# Reshaping a minibinder against threonyl-tRNA synthetase

Our target came from Methanofollis threonyl-tRNA synthetase: MERDDTRKEGLIVLGCPEAPAQVSLAVHLAHGLRRSGYVPVVTGNPSARHLLAMADPEHHYIGEMLDLDRCIEDIAAGEHDYALTFVLVHRESGVSYAGTLSVVSTGRVIAVVFGKEAEVLASLIDFECEKVVAQVVHNPMPLKKAIDRVMKWDV

We started with this 70-residue minibinder: SSKEEQMRAVVDEFERKSGKHSKRAKKKLEELLKSGASDKEIKQLFKAYVFVLQIMGRRPPQRLIDILNQ

Predicted complex (target, then binder):
Amino acid sequence: MERDDTRKEGLIVLGCPEAPAQVSLAVHLAHGLRRSGYVPVVTGNPSARHLLAMADPEHHYIGEMLDLDRCIEDIAAGEHDYALTFVLVHRESGVSYAGTLSVVSTGRVIAVVFGKEAEVLASLIDFECEKVVAQVVHNPMPLKKAIDRVMKWDV
Amino acid sequence: SSKEEQMRAVVDEFERKSGKHSKRAKKKLEELLKSGASDKEIKQLFKAYVFVLQIMGRRPPQRLIDILNQ
């Protein structure tokens, strides 16, 4: 029996719910993950997950939403693996999550850095981690395009 | 104490506090030791597992906090 299909999960780590572009970016990532053959899994604090759930009420994009602390604990313990992880970074806490996941995950980890302080946040990512950086606050399109180019989702 | 002892201490603390066997943490430690890890890589491993302990609501022992702040 082949096990590879059950290991194709993509994780999206939400940042602070106050970021105006975050919900649109998360939906875009979930859609891109599905088109690439991944099951999208979302984690984040309860408020961030709630806002995203309101944007995907029929669950067209999101496969599962997980408690943030438990999700990270399970990854660090090796009880769950994600082949691909996007960390949405618009506050310094996102830098901490990206740094932790870049160490404890066995898969590919990409920090998606945005907001008006995106360059400062990117400079705080002084550890080895793939980054997609765009100084966007409300209009997510430049960042979506940058993500699609990195992921080769733009055919 | 040596960098290896520090890395083992944080991995051991994670296993003890989490109540879970963590072959991932020990495997990562062994990979870093075999590769001749830089000081930066060792510090990043240490920071990551201290951070995990903090988000679990588990207070790291003071000796680990002191090492992090050096």

The site spanned two target helices. One offered I72, A76 and A77 beside acidic D69 and E73; the other presented S96, Y97, T100, V103 and V104. The binder laid its third helix across both, while its K20, R24 and K40 made polar contacts around the edge.

All structures and binding outcomes here were computed, not measured. A script chose the swaps, and each mutant was built on and compared with the current lead, the best design up to that point.

## 1. K40H and F51Y

With K40H and F51Y, predicted target engagement dropped sharply. Binder K40 had hydrogen-bonded to the backbone of target D126, and F51 had rested on target S96, Y97 and T100. Histidine may have lacked the reach, or tyrosine's hydroxyl the room, but the mutant gave no reliable pose to check.

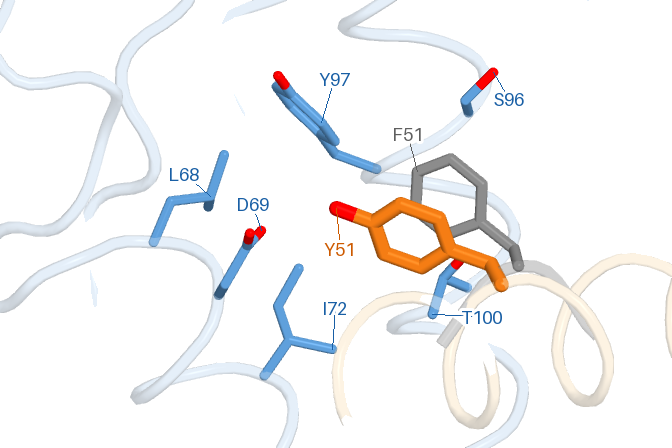
F51Y near target S96, Y97 and T100, with the old side chain gray, the new one orange and target residues blue. The close-ups each come from a single predicted structure, whose polar contacts are dashed; a bond that most other predictions lack is treated as absent in the text.

## 2. K40I and V52M

Given K40I and V52M, the binder was predicted to bind far less readily. Isoleucine could not supply lysine's hydrogen bond to target D126, and methionine may have crowded the spot where V52 met target A76. The binder's placement was too uncertain to tell.

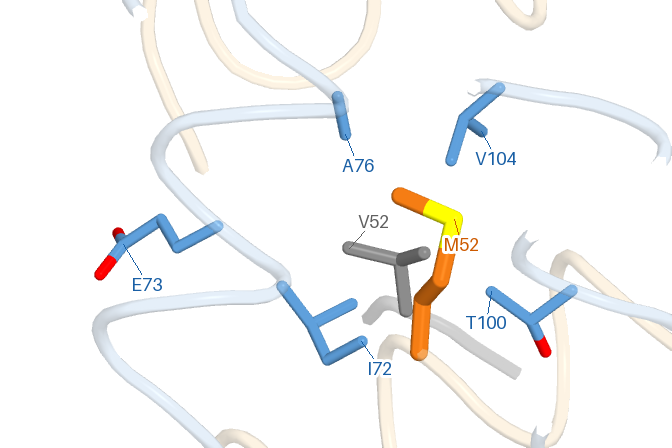
V52M beside target I72, E73 and A76.

## 3. K23E and P60V

For K23E with P60V, predicted affinity stayed about level, and the starting design remained the current lead. Neither position, one in binder helix 2 and one in a loop, held a lasting target contact before or after, which probably explained the tolerance.

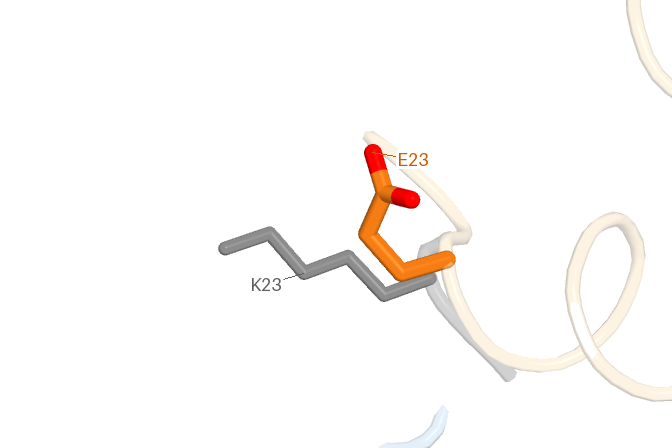
K23E, with no target residue near enough to draw.

## 4. K40Q and F51L

The K40Q and F51L mutant performed worse in the predictions. Glutamine removed the charge near target D126, while leucine gave up the broad ring that had covered target S96, Y97 and T100. Either loss could have mattered, and no dependable pose emerged.

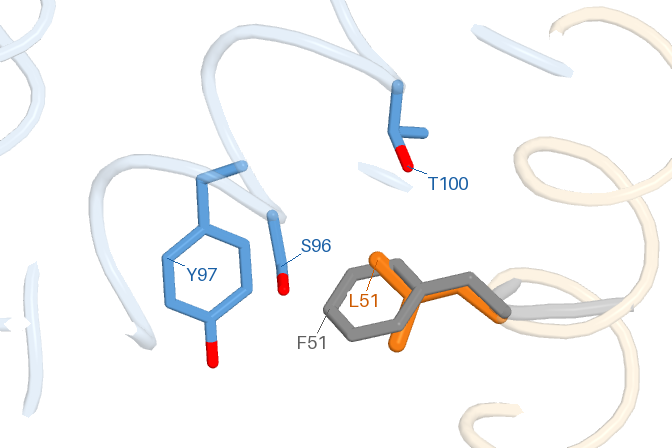
F51L facing target S96, Y97 and T100.

## 5. S18M and L45V

Computed binding seemed stronger with S18M and L45V, and this mutant became the current lead. In binder helix 1, S18 had only grazed target E73, and methionine found no steady partner. In helix 3, valine kept leucine's contact with target V103, while elsewhere binder F14 left target A76 and A77. Perhaps the shorter valine let the helix settle better, but the contacts did not explain the gain.

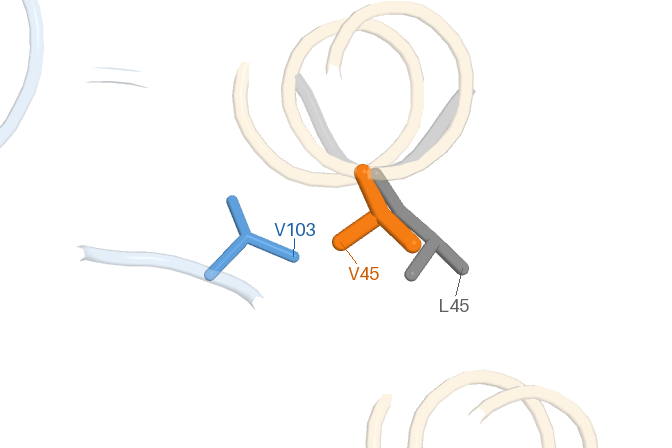
L45V next to target V103.

## 6. Q44K and I55T

Q44K and I55T greatly reduced modelled engagement. In the current lead, Q44 had hydrogen-bonded to the backbone of target G99; lysine lost that bond but still touched target F127. Threonine at 55 retained target D69 but lost I72, plausibly a costly hydrophobic contact to give up. Binder K40 also traded its backbone bond to target D126 for a salt bridge.

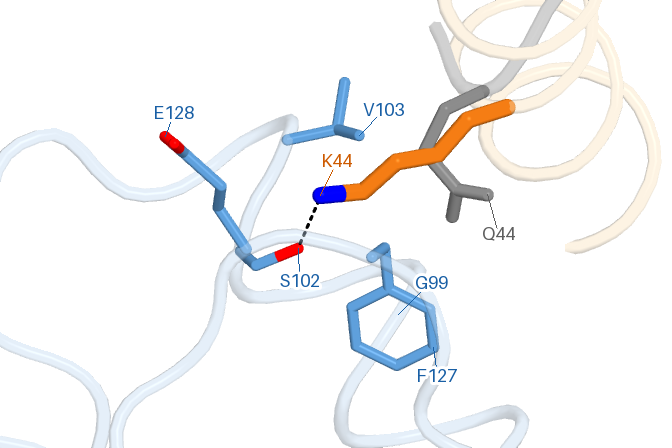
Q44K among target G99, V103 and F127.

## 7. H21E

With H21E alone, the binder was expected to bind more readily, and the swap was carried forward. This loop residue shifted from target A77 to E73, placing two negative charges close together, hardly an obvious benefit. But look at its neighbors: binder K23 now touched target A77, and R24 gained packing and a backbone-to-backbone hydrogen bond with target A76, while losing its bond to I75. That rearrangement may have outweighed the repulsion.

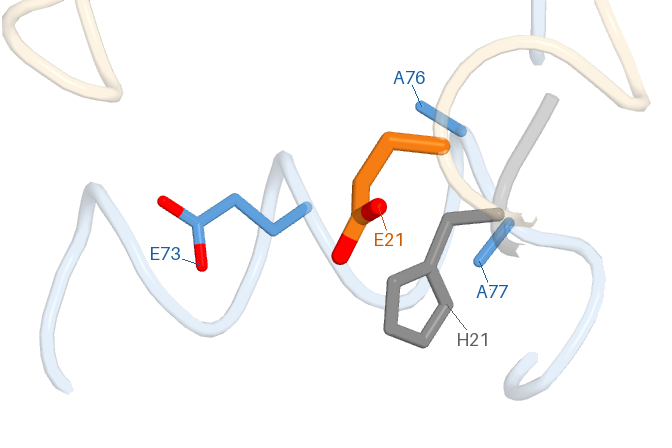
H21E near target E73, A76 and A77, with the old binder laid onto the new pose.

## 8. A48L and F51Y

For A48L with F51Y, predicted affinity fell steeply. The binder's small A48 had nestled against target T100 and V103, one helical turn from F51 on target S96, Y97 and T100. Enlarging both may have held the helices apart, though the complex could not be modelled with confidence.

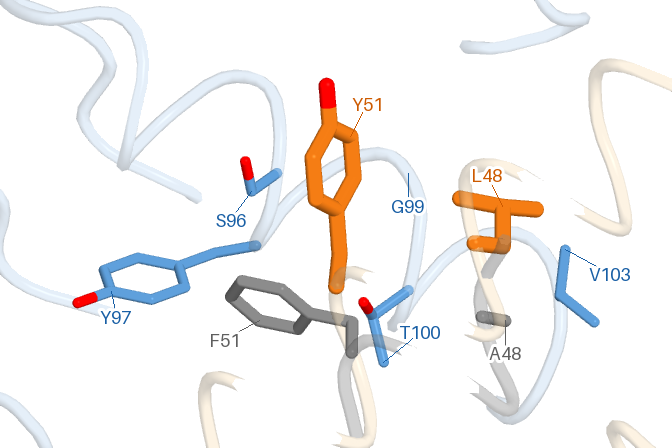
A48L and F51Y opposite target S96, Y97, T100 and V103.

## 9. V45F and A48H

The V45F and A48H mutant was predicted to perform far worse. Both original side chains had been compact and lay against target V103, with A48 also meeting target T100. Two rings probably needed more room than this surface offered, but there was no trustworthy pose to confirm it.

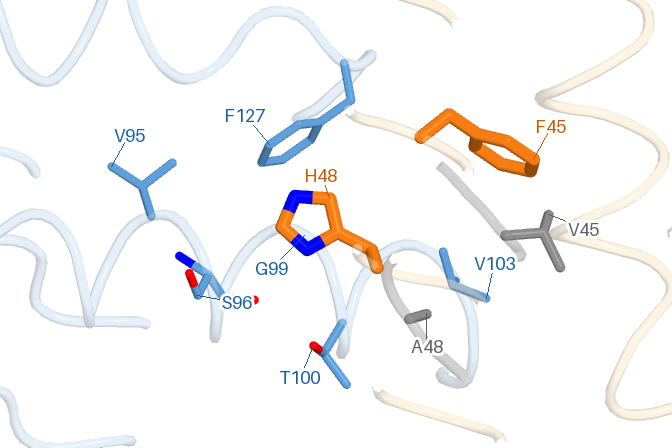
V45F and A48H near target T100, V103 and F127.

## 10. R24I and I55R

Modelled binding seemed weaker with R24I and I55R. Isoleucine at 24 preserved the packing on target A76, G78 and V104, but not arginine's hydrogen bond to the V104 backbone. Arginine at 55 formed a salt bridge with target D69 yet abandoned I72, and binder K28 lost target V103. The new charge pair apparently could not cover those losses.

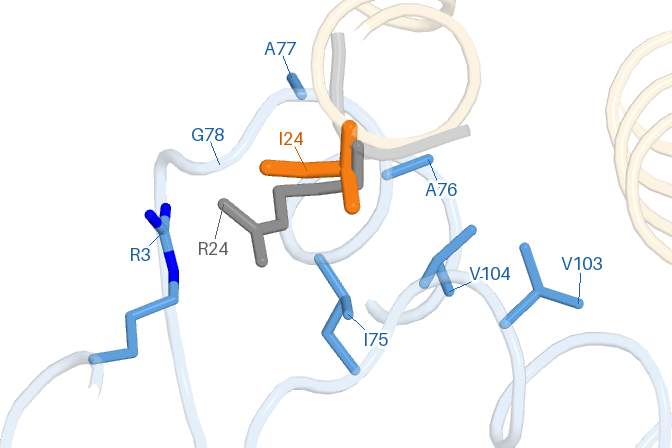
R24I beside target A76, G78 and V104.

## 11. E21P and I67L

E21P and I67L cut predicted engagement severely. Proline at 21 touched target A77 instead of E73, and the contacts that binder K23 and R24 had gained with H21E disappeared. Position 67, in helix 4, had no regular target contact either way. I would suspect that proline constrained the loop, although the swaps were not tested separately.

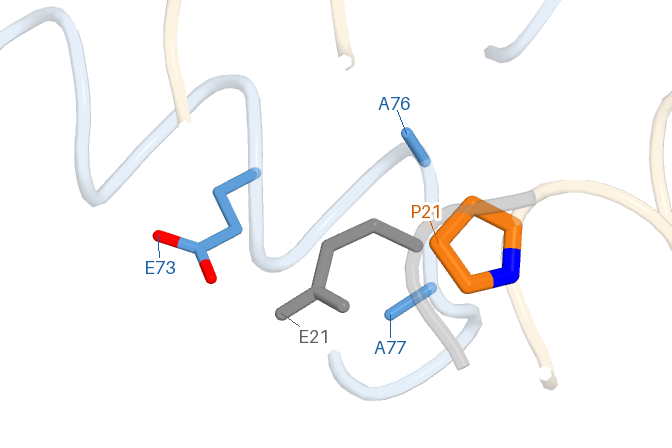
E21P alongside target E73, A76 and A77.

## 12. V52T

Carrying V52T, the binder was predicted to bind much less readily. Valine had sat on target A76. Threonine, similar in size but polar, instead touched target Y97 and hydrogen-bonded to T100 and the S96 backbone. Other contacts shifted too: binder R58 gained a salt bridge to target E73, while K40 and Q44 lost target D126 and F127. One hydroxyl seemed to have drawn the helix into a poorer position despite the added bonds.

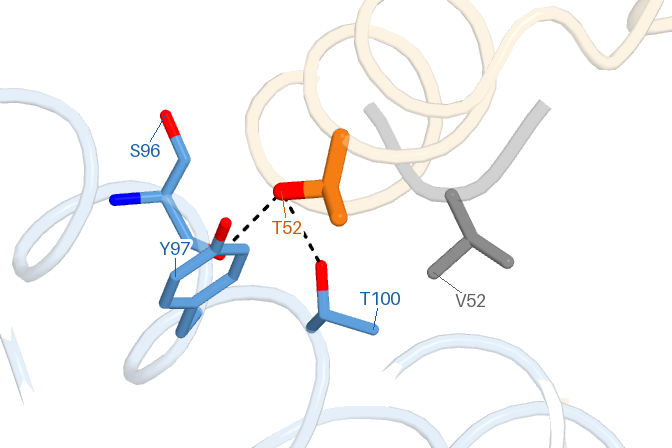
V52T near target S96, Y97 and T100, with the old binder laid onto the new pose.

## 13. K20H and K28I

For K20H with K28I, computed affinity fell a long way. Binder K20 had lain on target A77 and formed a salt bridge with E79, while K28 in helix 2 had touched target V103. A shorter, mostly neutral histidine would probably forfeit that bridge, but the mutant's contacts remained uncertain.

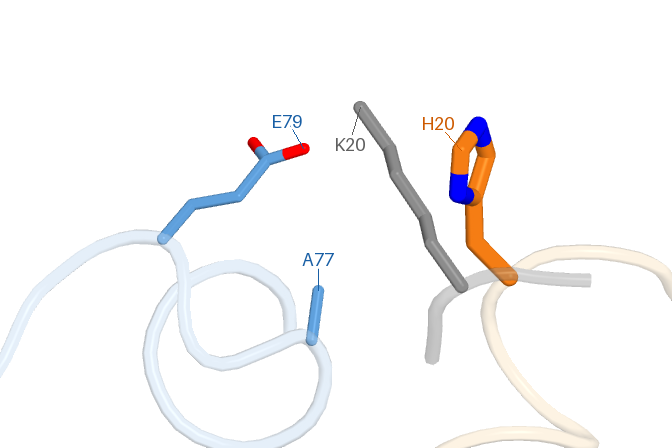
K20H by target A77 and E79, with the mutant laid onto the earlier pose.

## 14. Q6L and M56L

The Q6L and M56L mutant performed better in the predictions and became the current lead. Position 6, in helix 1, made no consistent target contact before or after. Leucine at 56 kept methionine's contact with target E73 and added D69, perhaps seating the end of helix 3 more snugly.

The loop region also adjusted. Binder M18 reached target A77, K20 formed a salt bridge with target E73, and S22 hydrogen-bonded to the target A76 backbone as R24 released it. Neither swap could take sole credit.

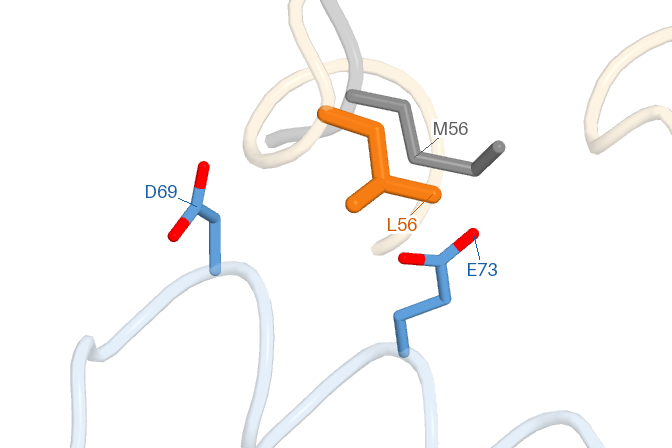
M56L against target D69 and E73.

## 15. R24F and Q44S

Predicted binding seemed far weaker with R24F and Q44S. Binder R24 had hydrogen-bonded to the backbones of target V103 and V104; phenylalanine, with no side-chain donor, merely leaned on target G78. Serine at 44 lost target F127 and only brushed V103. Both swaps thus removed likely anchors at the rim.

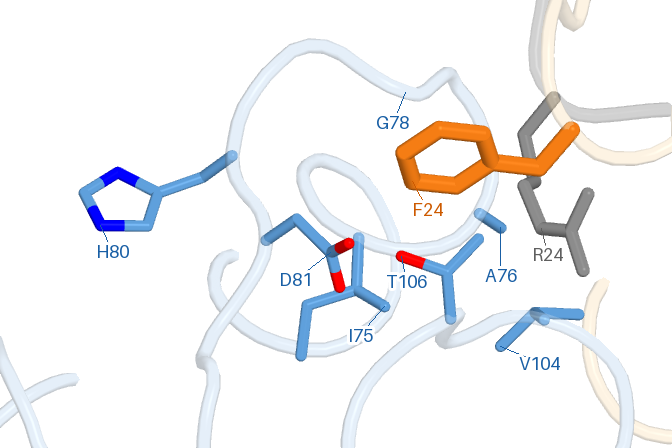
R24F among target G78, V104 and T106.

## 16. V45Y and L56Y

With V45Y and L56Y, modelled engagement was heavily reduced. Binder V45 had fitted against target V103, and L56 against target D69 and E73. Bulky tyrosines may have overfilled either spot, though no convincing pose was available to show it.

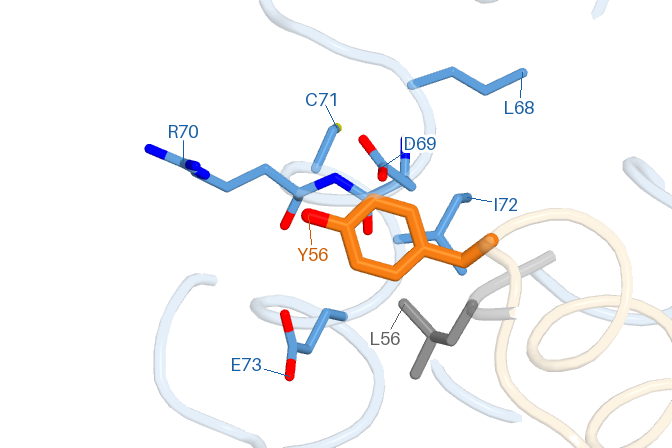
L56Y near target D69, I72 and E73, with the mutant laid onto the earlier pose.

## 17. S22N and V45L

After S22N and V45L, the binder was expected to bind far less readily. Asparagine kept serine's contacts with target A76 and A77, but the restored leucine scarcely met target V103. Binder M18 and K23 lost their contacts with target A77, R24 switched a hydrogen bond from target V103 to I75, and Y49 gained target V104. This fitted a preference for valine at 45, although neither direction of that swap was tested alone.

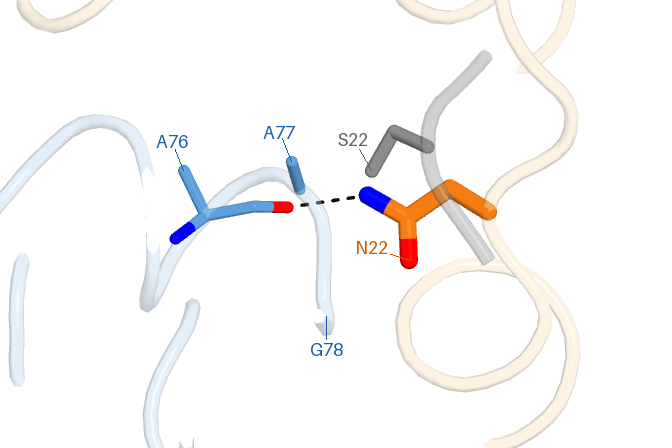
S22N beside target A76, A77 and G78.

## What this target wanted

The best design was mutant 14, which carried Q6L, S18M, H21E, L45V and M56L: SSKEELMRAVVDEFERKMGKESKRAKKKLEELLKSGASDKEIKQVFKAYVFVLQILGRRPPQRLIDILNQ

It was predicted to bind far better than the start, and its interface was modelled with confidence.

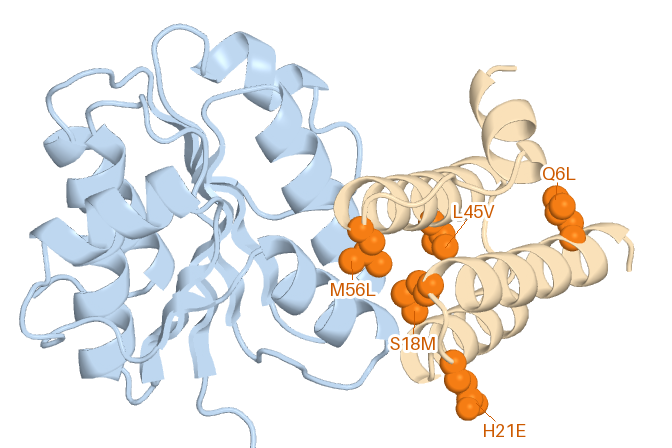
The final complex, with the target pale blue, the binder pale orange and side chains that differ from the start as orange spheres.

The predictions favored a closely fitted nonpolar face on binder helix 3. Compact V45 and A48 met target V103, aromatic F51 covered target S96, Y97 and T100, and aliphatic V52, I55 and L56 lined the target helix from D69 to A76.

Around that face, they favored polar side chains with the right reach: binder K20 for target E73 and E79, small S22 for the target A76 backbone, R24 for the target V103 and V104 backbones, and Q44 for target F127. Glutamate at binder 21 was the only swap to help on its own, possibly by repositioning the loop.

The clearest thing to avoid was polar threonine at binder 52. Paired swaps argued, less directly, against extra bulk at 45 and 48, replacing F51, polar residues at 55, proline at 21, and giving up K20, R24 or K40. A new hydrogen bond or salt bridge did not guarantee better predicted binding, especially when nonpolar packing was lost along the way.